# Side-chain swaps in an antibody Fv modelled against an ArsR family regulator

The target was an ArsR family transcriptional regulator from Methanomicrobiales, or possibly one domain of it.

Target sequence: MRERLRRINLQRQMLTLITSKPGCTLQELFETYSESHRSWEIRYHLQWLVRHGVVALRPGPRAIHCYPTGKRLAC

Starting Fv: VH: QVQLVQSGAEVKKPGSSVKVSCKASGGTFNNYTVSWVRQAPGQGLEWMGGIDPTFGQINYAQKFQGRVTITADESTSTAYMELSSLRSEDTAVYYCARGTGNPRNYNNFAVWGQGTMVTVSS VL: QSVLTQPPSVSGAPGQRVTISCTGGNSNIGPNNDVHWYQQLPGAAPKLLIYGDDKRPSGVPDRFSGSQSGTSASLAITGLQADDEADYYCQSDRGWSNLWFFGGGTQLTVL

Folding the sequences together gives this model.
């Protein structure tokens, strides 16, 4: 599978998870993909989603929580 | 190349505070974790705390919680670490460190300042 | 006490190979977490020696290499030289962690 398609699949999977479980923690998000992807890859795509306004991060007393913003990924 | 330049050595009395600065040449931007690490004479490296701009958090090691304050001024590309209620065991070299633009180095210590010696003696 | 365990010291003769271990348990060292290594020469600030388990920054000779297996990472130094006499620290990068811990450090002595 091409590297670009692999990166797009992880990013879409992450958004799907966050949309289905709004308020999931950073730890939950990273652990979900830790067997198939390196932590730096997961961080890279999360940074992209946050920078482009697709995901919002909300700090809580014990963890950071991820929320969808409603903005869709571009094709 | 990014360089981190720290403020000069300080001699302090017990019970006082110290504030060490760390200026980035070439600009400090969001996307890099910036940390403070100290090293007492003859001892190993000890992480004190850091700023994680991706996750919007400033984190402190539990040992220093309540005594350390880490701040940053983006307009001057300068980070600060203030340690209060100084004791003789706080005598150490204090380093700032940050990552770089390589995604594998965002969350490590790819670039180090020269260190600031802080001596706490009566 | 450090979450990452390193031997306090290792030694070798010039030209030999030495290894330095870094062990941290599943949540700190695992197949998907990057391990980084730092060299601190006497009187100097630390510098990045190995990143991403096994990658060398520009200027680091290829006789320095890193590897990771299970819950352990290893730094290998071949063709040992007197100038390699330094302290070496590991760090595990979990990506989301708000806590960055070093191993306790390993003092390398060249006999």
């Amino acid at each position: 599978m091409r590297e670009r398609l692999r990166r797009i699949n992880l990013q879409r999977q992450m958004l799907t998870l966050i949309t289905s479980k709004p308020g999931c923690t950073l730890q939950e998000l990273f652990e979900t993909y830790s067997e198939s992807h390196r932590s730096w890859e997961i961080r890279y795509h999360l940074q992209w989603l946050v920078r482009h306004g697709v995901v919002a991060l909300r700090p809580g007393p014990r963890a950071i929580h991820c929320y969808p913003t409603g903005k869709r990924l571009a094709c | 190349q990014v360089q981190l330049v720290q403020s000069g050595a300080e001699v302090k009395k017990p019970g006082s505070s110290v504030k060490v600065s760390c200026k980035a040449s070439g600009g400090t931007f969001n996307n890099y974790t910036v940390s403070w690490v100290r090293q007492a004479p003859g001892q190993g490296l000890e992480w004190m705390g850091g700023i994680d701009p991706t996750f919007g958090q400033i984190n402190y090691a539990q040992k220093f919680q309540g005594r350390v304050t880490i701040t940053a001024d983006e307009s001057t590309s300068t980070a600060y670490m203030e340690l209060s209620s100084l004791r003789s065991e706080d005598t150490a070299v204090y380093y700032c460190a940050r990552g770089t633009g390589n995604p594998r180095n965002y969350n490590n210590f790819a670039v180090w300042g020269q260190g600031t010696m802080v001596t706490v003696s009566s | 006490q450090s979450v990452l365990t390193q031997p306090p010291s290792v030694s070798g003769a010039p030209g030999q190979r030495v290894t330095i271990s870094c062990t941290g348990g599943n949540s700190n060292i695992g197949p998907n977490n990057d391990v980084h290594w730092y060299q601190q020469l006497p009187g100097a600030a630390p510098k990045l020696l190995i990143y991403g388990d096994d990658k060398r920054p520009s200027g680091v000779p290829d006789r320095f290499s890193g590897s990771q297996s299970g819950t352990s990472a290893s730094l290998a130094i071949t063709g040992l030289q007197a100038d390699d006499e330094a302290d070496y620290y590991c760090q595990s990068d979990r990506g989301w962690s708000n806590l960055w811990f070093f191993g306790g450090g390993t003092q390398l002595t060249v006999l």

The site was largely helical, centred on the target's W40, R43, Y44 and Q47, with R38 in an adjoining loop and L26, F30, L46, L57 and I64 providing nonpolar surface. Each chain is numbered sequentially, and binder residues are marked VH or VL. The complexes were modelled, and all binding outcomes are predictions drawn from them, not measurements.

1. The binder was changed by VH R104I and VL G95E/W96F, and predicted binding was greatly impaired. VH R104 had lain against target W40, near the like-charged R38. The VL G95 backbone had hydrogen-bonded to target R43, and VL W96 had covered target Q27 and F30. The mutant could not be placed reliably. Crowding at the former glycine or the smaller aromatic ring may have contributed, but the swaps were not separated.

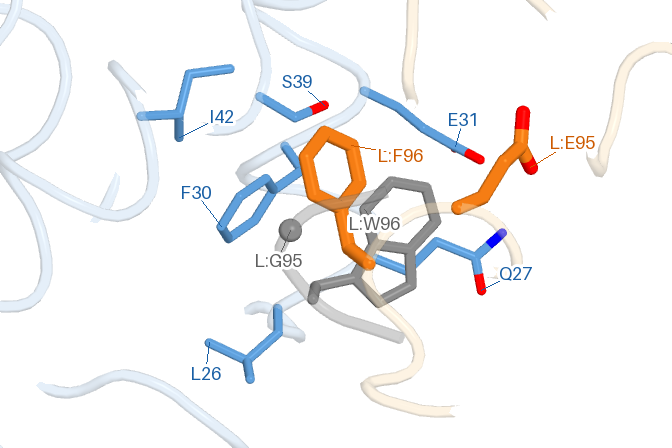
VL G95E/W96F near target Q27, F30 and S39, with old side chains gray, new ones orange and target residues blue. In every panel, a dashed line is a polar contact in that particular model; the description keeps to bonds found in a majority of the models.

2. Relative to the starting design, VH D52T was predicted to bind worse. The aspartate had formed a salt bridge with target R43, and the mutant had no dependable pose. Threonine is uncharged, so this single swap suggested that the arginine needed an acidic partner here.

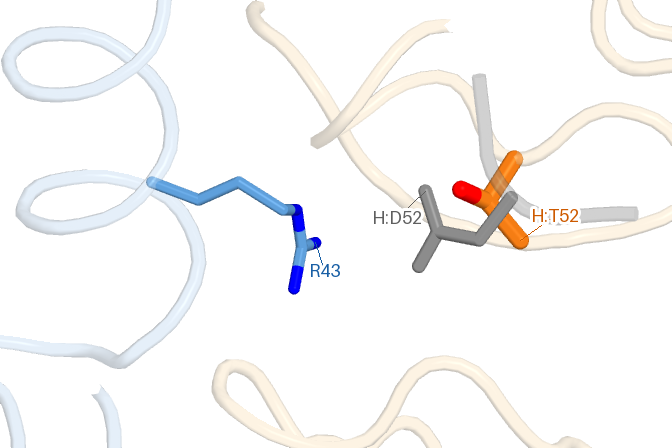
VH D52T beside target R43.

3. Against the starting design, VL D34P lost on predicted binding. It removed a salt bridge to target R38 and left the binding geometry uncertain. Proline offers the arginine no side-chain hydrogen bond and restricts the backbone, and either effect could have mattered.

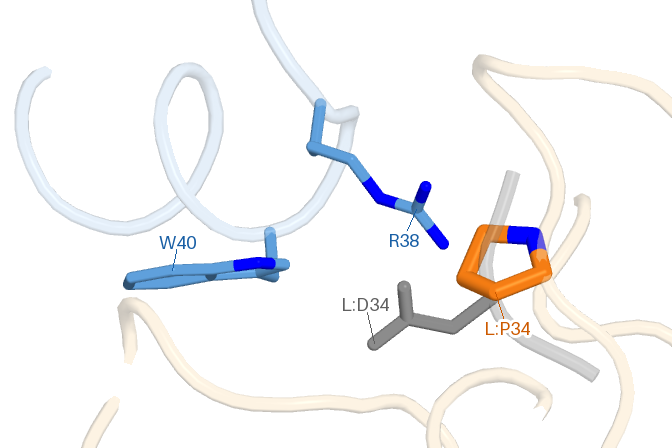
VL D34P near target R38 and W40.

4. With VH Q57D/R104N, the modelled grip on the target loosened greatly. VH Q57 had rested on target I64 and VH R104 on target W40, and no convincing complex emerged without them. Both replacements are shorter and may have fallen short of those surfaces, outweighing any relief of repulsion from target R38.

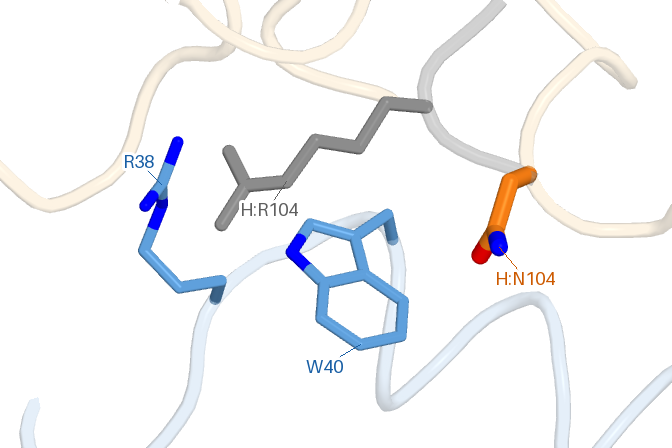
VH R104N near target R38 and W40.

5. Under VH F55I/R104I, interaction with the target was predicted to be disfavoured. VH F55 had occupied a patch formed by target L26, R43, L46, L57 and I64. Isoleucine is also nonpolar but branches close to the backbone, which may have suited that patch poorly. The mutant's pose was unresolved, however, and the loss of VH R104 could equally have been responsible.

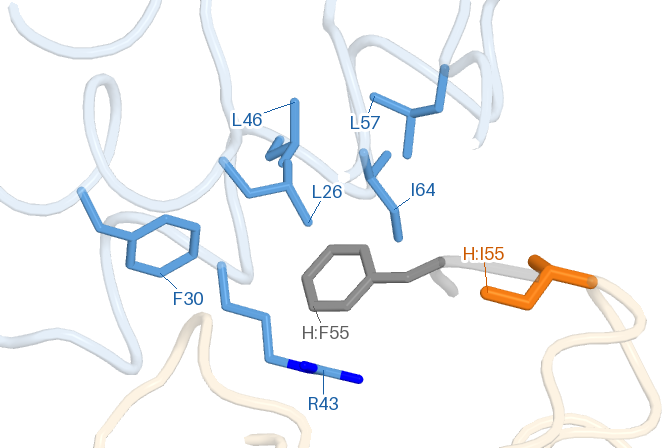
VH F55I among target L26, R43, L46, L57 and I64.

6. The swap VL D53V had essentially no net effect on predicted binding and was not kept. A salt bridge to target R38 gave way to a glancing contact, and VH F55 lost touch with target I64. This bridge appeared dispensable, perhaps because VL D34 remained available to the same arginine.

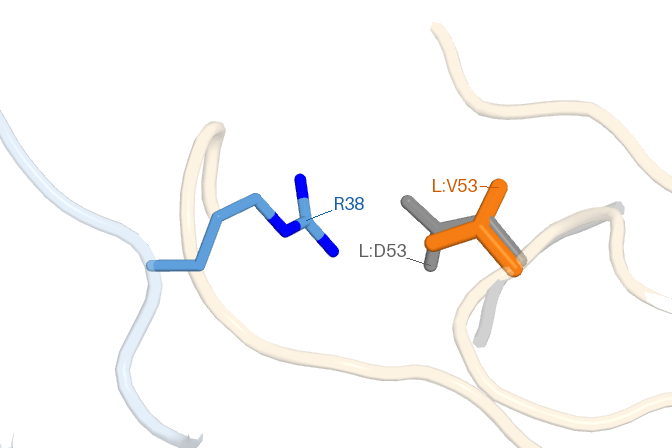
VL D53V beside target R38.

7. Relative to the starting design, VH P103S with VL D93E was expected to bind worse. The proline had sat against target W40 and Y44, whereas VL D93 had only brushed target S39. No trustworthy pose was obtained. Proline rings stack well on aromatic faces, making serine the more plausible cause, although it was not tested alone.

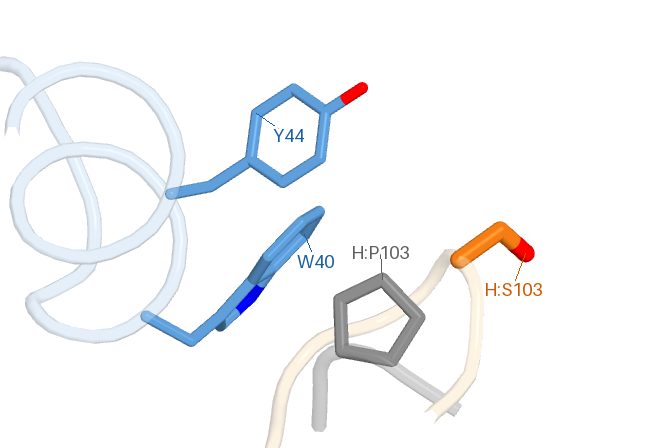
VH P103S near target W40 and Y44.

8. Against the starting design, VH F55L with VL N98Q/W100K won on predicted binding and became the best design so far. VH L55 retained target L46 and L57 and added Q47, while the longer VL Q98 newly reached target R43. Neither residue at VL 100 made steady contact. VH N31, D52 and Q57 gained hydrogen bonds to target R51, Q47 and R43, respectively, as VL N33 and R94 lost theirs to target S39. The smaller leucine may have let the VH loops settle against the helix, but no swap could be credited individually.

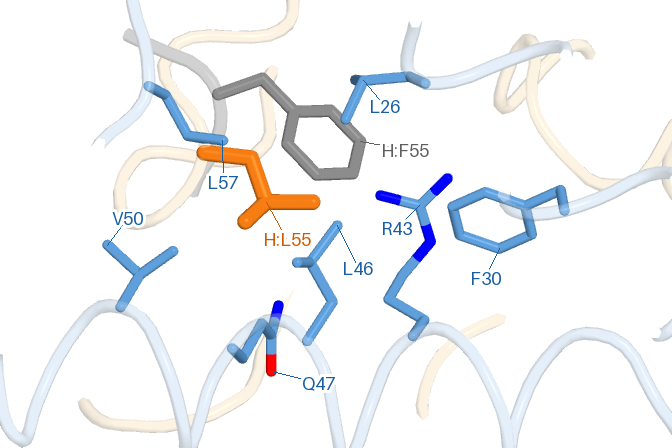
VH F55L among target L46, Q47, V50 and L57.

9. With VH T33I/Q57E, the computed grip tightened, and both swaps were carried forward. VH T33 had made no steady contact, but isoleucine lay against target R43. VH E57 turned a hydrogen bond to that arginine into a salt bridge and rested on target L26 in place of I64. Together they plausibly satisfied both parts of the arginine, its aliphatic stem and its charged tip.

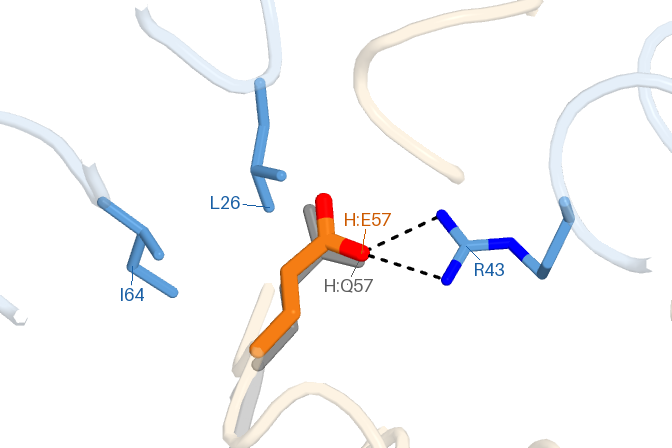
VH Q57E near target L26, R43 and I64.

10. Under VH L55F with VL Q98N, interaction was predicted to be strongly disfavoured relative to the best design so far. These reversions largely preserved their own contacts. Elsewhere, VH I33 left target R43, VH E57 left target L26, and the hydrogen bond to target Q47 passed from VH D52 to T54. VL N32 regained contacts with target S34 and S39. The result implied that VH L55, VL Q98 or both helped position their neighbours.

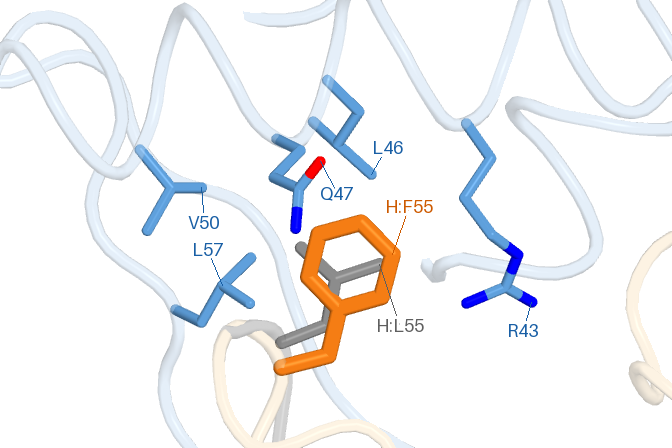
VH L55F among target R43, L46, Q47 and L57.

11. The binder was changed by VH E57K and VL D93K, and a large impairment was predicted. VH E57 had bridged to target R43, and VL D93 had by then formed a hydrogen bond to target S39. The mutant yielded no reliable complex. Two charge reversals facing an arginine-bearing site probably introduced repulsion.

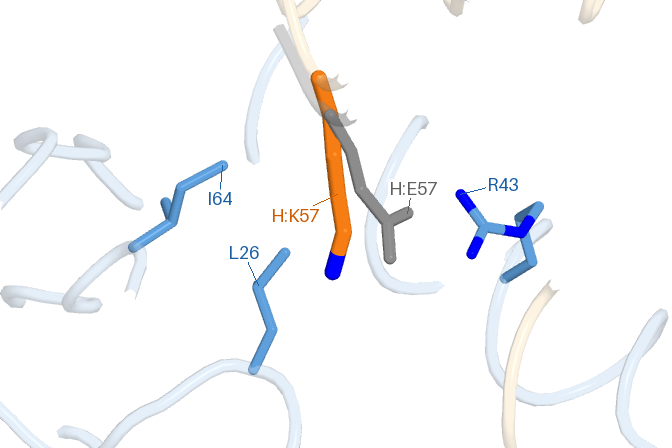
VH E57K near target L26, R43 and I64.

12. Relative to the best design so far, VH Y32E was predicted to bind better, and it was retained. Neither side chain touched the target steadily. VH Y106 shifted from target Y44 to W40, while VH N107 and VL N32 lost hydrogen bonds to target S39 and S34, respectively. These contacts did not explain the gain, though longer-range attraction to the basic target was one possibility.

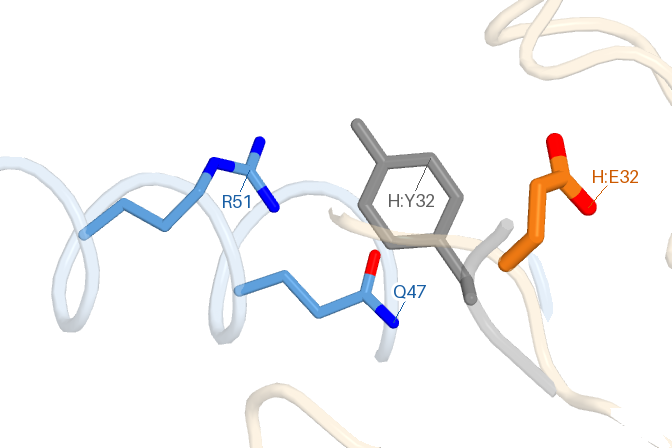
VH Y32E with target Q47 and R51.

13. Against the best design so far, VH L55R/R104N lost on modelled binding by a wide margin. VH L55 had nestled among target R43, L46, Q47 and L57, whereas VH R104 now only grazed target W40. The mutant could not be positioned with confidence. A positive charge in a mostly nonpolar patch beside target R43 was the likelier cause, although the other swap could not be excluded.

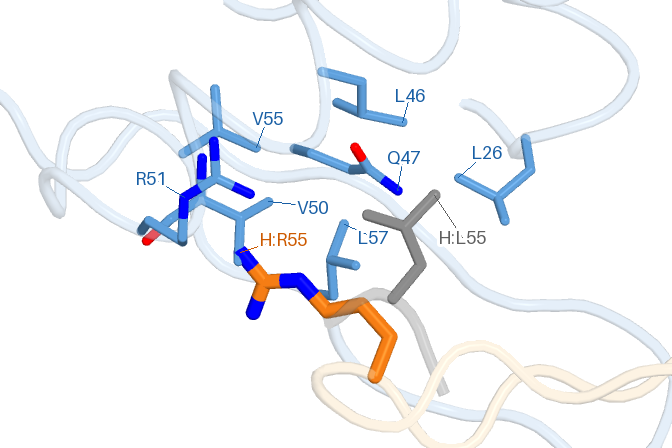
VH L55R among target L46, Q47, V50, R51 and L57.

14. With VL D34S/D93E, the predicted grip tightened, giving a new best design so far. Serine replaced the salt bridge to target R38 with a hydrogen bond. VL E93 lightly touched target W40, where the aspartate had no longer made steady contact, and VL Q98 gained packing against target S39 and W40. Set beside mutant 3, this suggested that a small polar residue sufficed at VL 34. Set beside mutant 7, it showed that VL D93E was not invariably detrimental.

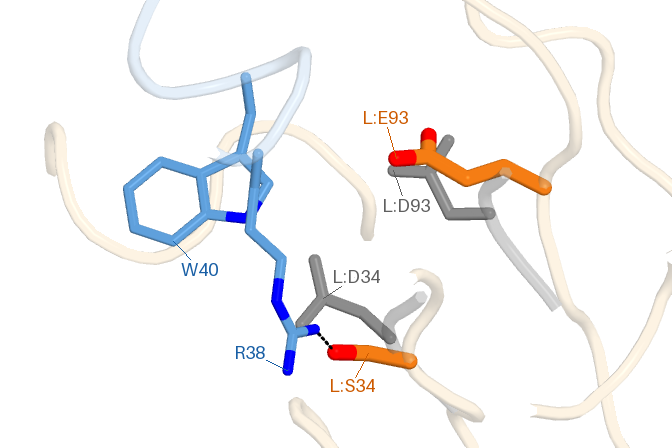
VL D34S/D93E near target R38 and W40.

15. Under VL S97D, interaction was predicted to be strongly disfavoured. The serine had only skimmed target R43, and the aspartate found no steady partner. Its neighbour VL W96 came away from target L26, Q27 and F30, which new contacts by VH L55 and VL N32 apparently did not offset. The swap seemed to act indirectly, by dislodging the tryptophan.

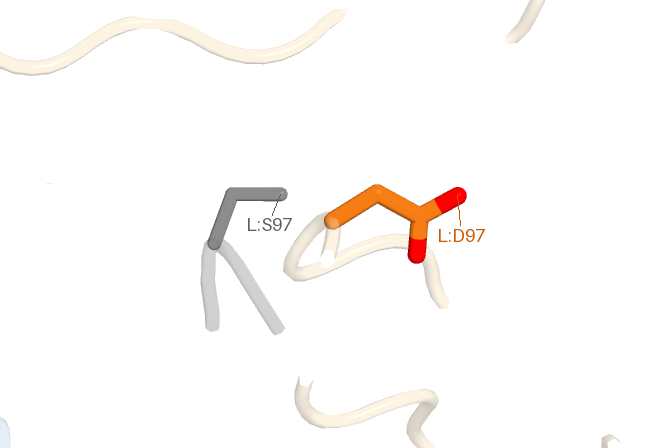
The VL S97D swap, with no target residue close enough to be drawn.

16. The binder was changed by VH E57N and VL N33I, and computed binding was greatly impaired. VH N57 stayed on target L26 but could not form the salt bridge to R43, and VL 33 lost a marginal contact with target R38. VL Q98 also lost its hold on target S39, W40 and R43. VH N107 gained a hydrogen bond to target R43, while VH R104 approached the like-charged target R7. Weaker anchoring of target R43 was a plausible explanation.

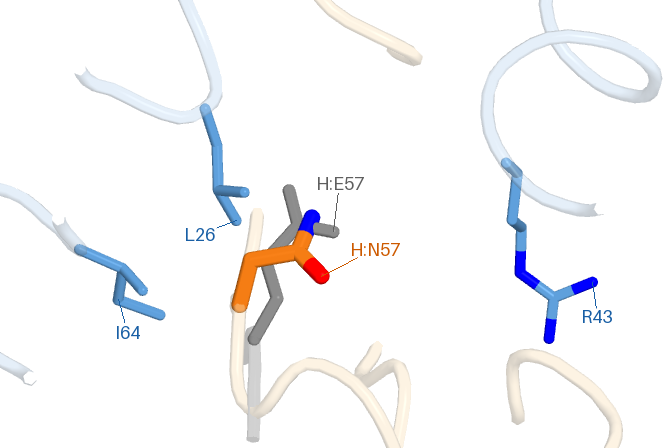
VH E57N near target L26, R43 and I64.

17. Relative to the best design so far, VH R104K with VL Q98W was expected to bind far worse. VL Q98 had packed against target S39, W40 and R43 and hydrogen-bonded to the arginine, which the tryptophan scarcely reached. VH 104 went from no steady contact to brushing target W40. New packing by VH L55, E57 and P103 did not appear to compensate, pointing to the lost glutamine as the main cost.

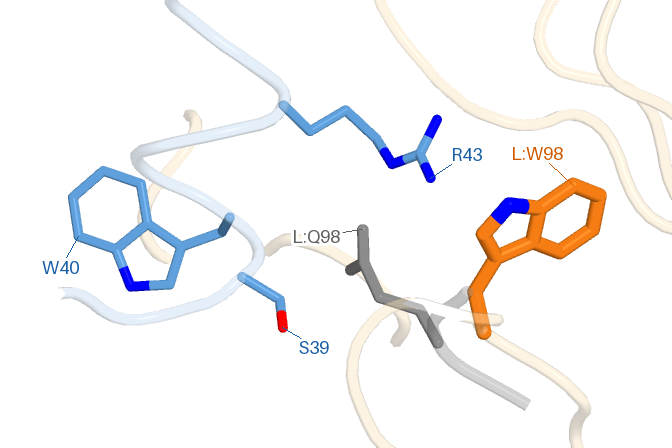
VL Q98W near target S39, W40 and R43.

18. Against the best design so far, VH P103R/N107R with VL Q98N lost heavily on predicted binding. VH R103 kept target Y44 and added W40, VH R107 stayed on target W40, and VH N31 gained a hydrogen bond to target R51. The shorter VL N98, however, retained only a faint contact with target R43. Both that loss and the added positive charge could have contributed.

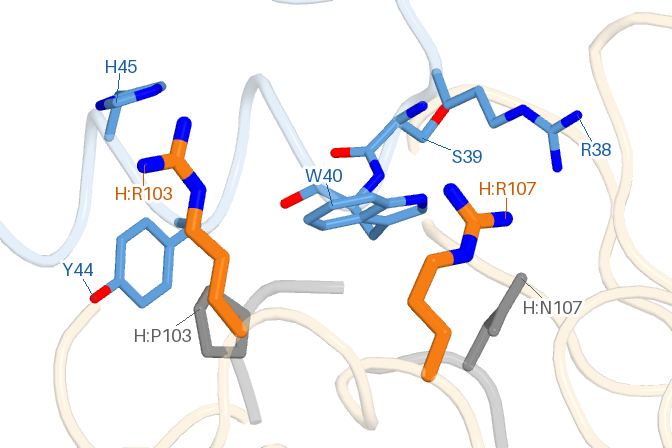
VH P103R/N107R near target R38, W40 and Y44.

The best design overall was mutant 14, which carried VH Y32E/T33I/F55L/Q57E and VL D34S/D93E/N98Q/W100K. It had a confidently modelled interface and was predicted to bind far better than the starting Fv.

Final Fv: VH: QVQLVQSGAEVKKPGSSVKVSCKASGGTFNNEIVSWVRQAPGQGLEWMGGIDPTLGEINYAQKFQGRVTITADESTSTAYMELSSLRSEDTAVYYCARGTGNPRNYNNFAVWGQGTMVTVSS VL: QSVLTQPPSVSGAPGQRVTISCTGGNSNIGPNNSVHWYQQLPGAAPKLLIYGDDKRPSGVPDRFSGSQSGTSASLAITGLQADDEADYYCQSERGWSQLKFFGGGTQLTVL

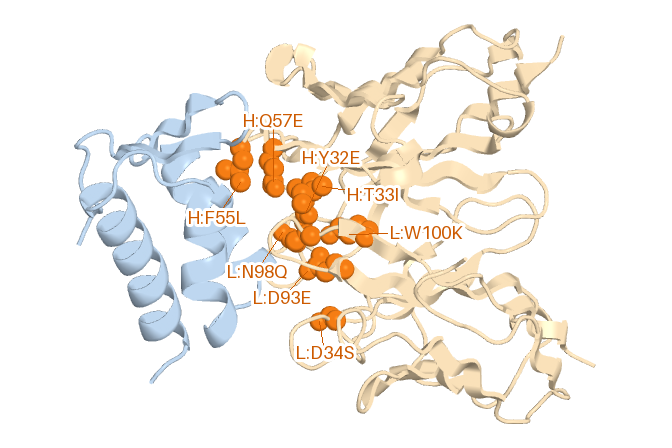
The final complex, with the target pale blue, the binder pale orange and side chains that differ from the start as orange spheres.

Taken together, the predictions favoured a binder that enclosed target R43, with acids at VH 52 and 57, isoleucine at VH 33 and glutamine at VL 98. Side-chain length appeared to matter, since glutamate at VH 57 and glutamine at VL 98 featured in gains, whereas shorter replacements featured only in losses. Around this centre, the models favoured leucine at VH 55 for target L46 and L57, and tryptophan at VL 96 for target L26, Q27 and F30. VH P103, Y106 and N107 covered target W40 and Y44, and VH D52 and Y106 hydrogen-bonded to target Q47. A neutral hydrogen bond from VL S34 appeared sufficient for target R38, and glutamate was favoured at VH 32 without direct contact.

The predictions argued against removing the acid at VH 52 and against placing proline at VL 34 or aspartate at VL 97. With less certainty, because the swaps came in combinations, they also disfavoured positive charge at VH 55, 57, 103 or 107 or at VL 93, bulky aromatics at VH 55 or VL 98, and replacing VH R104.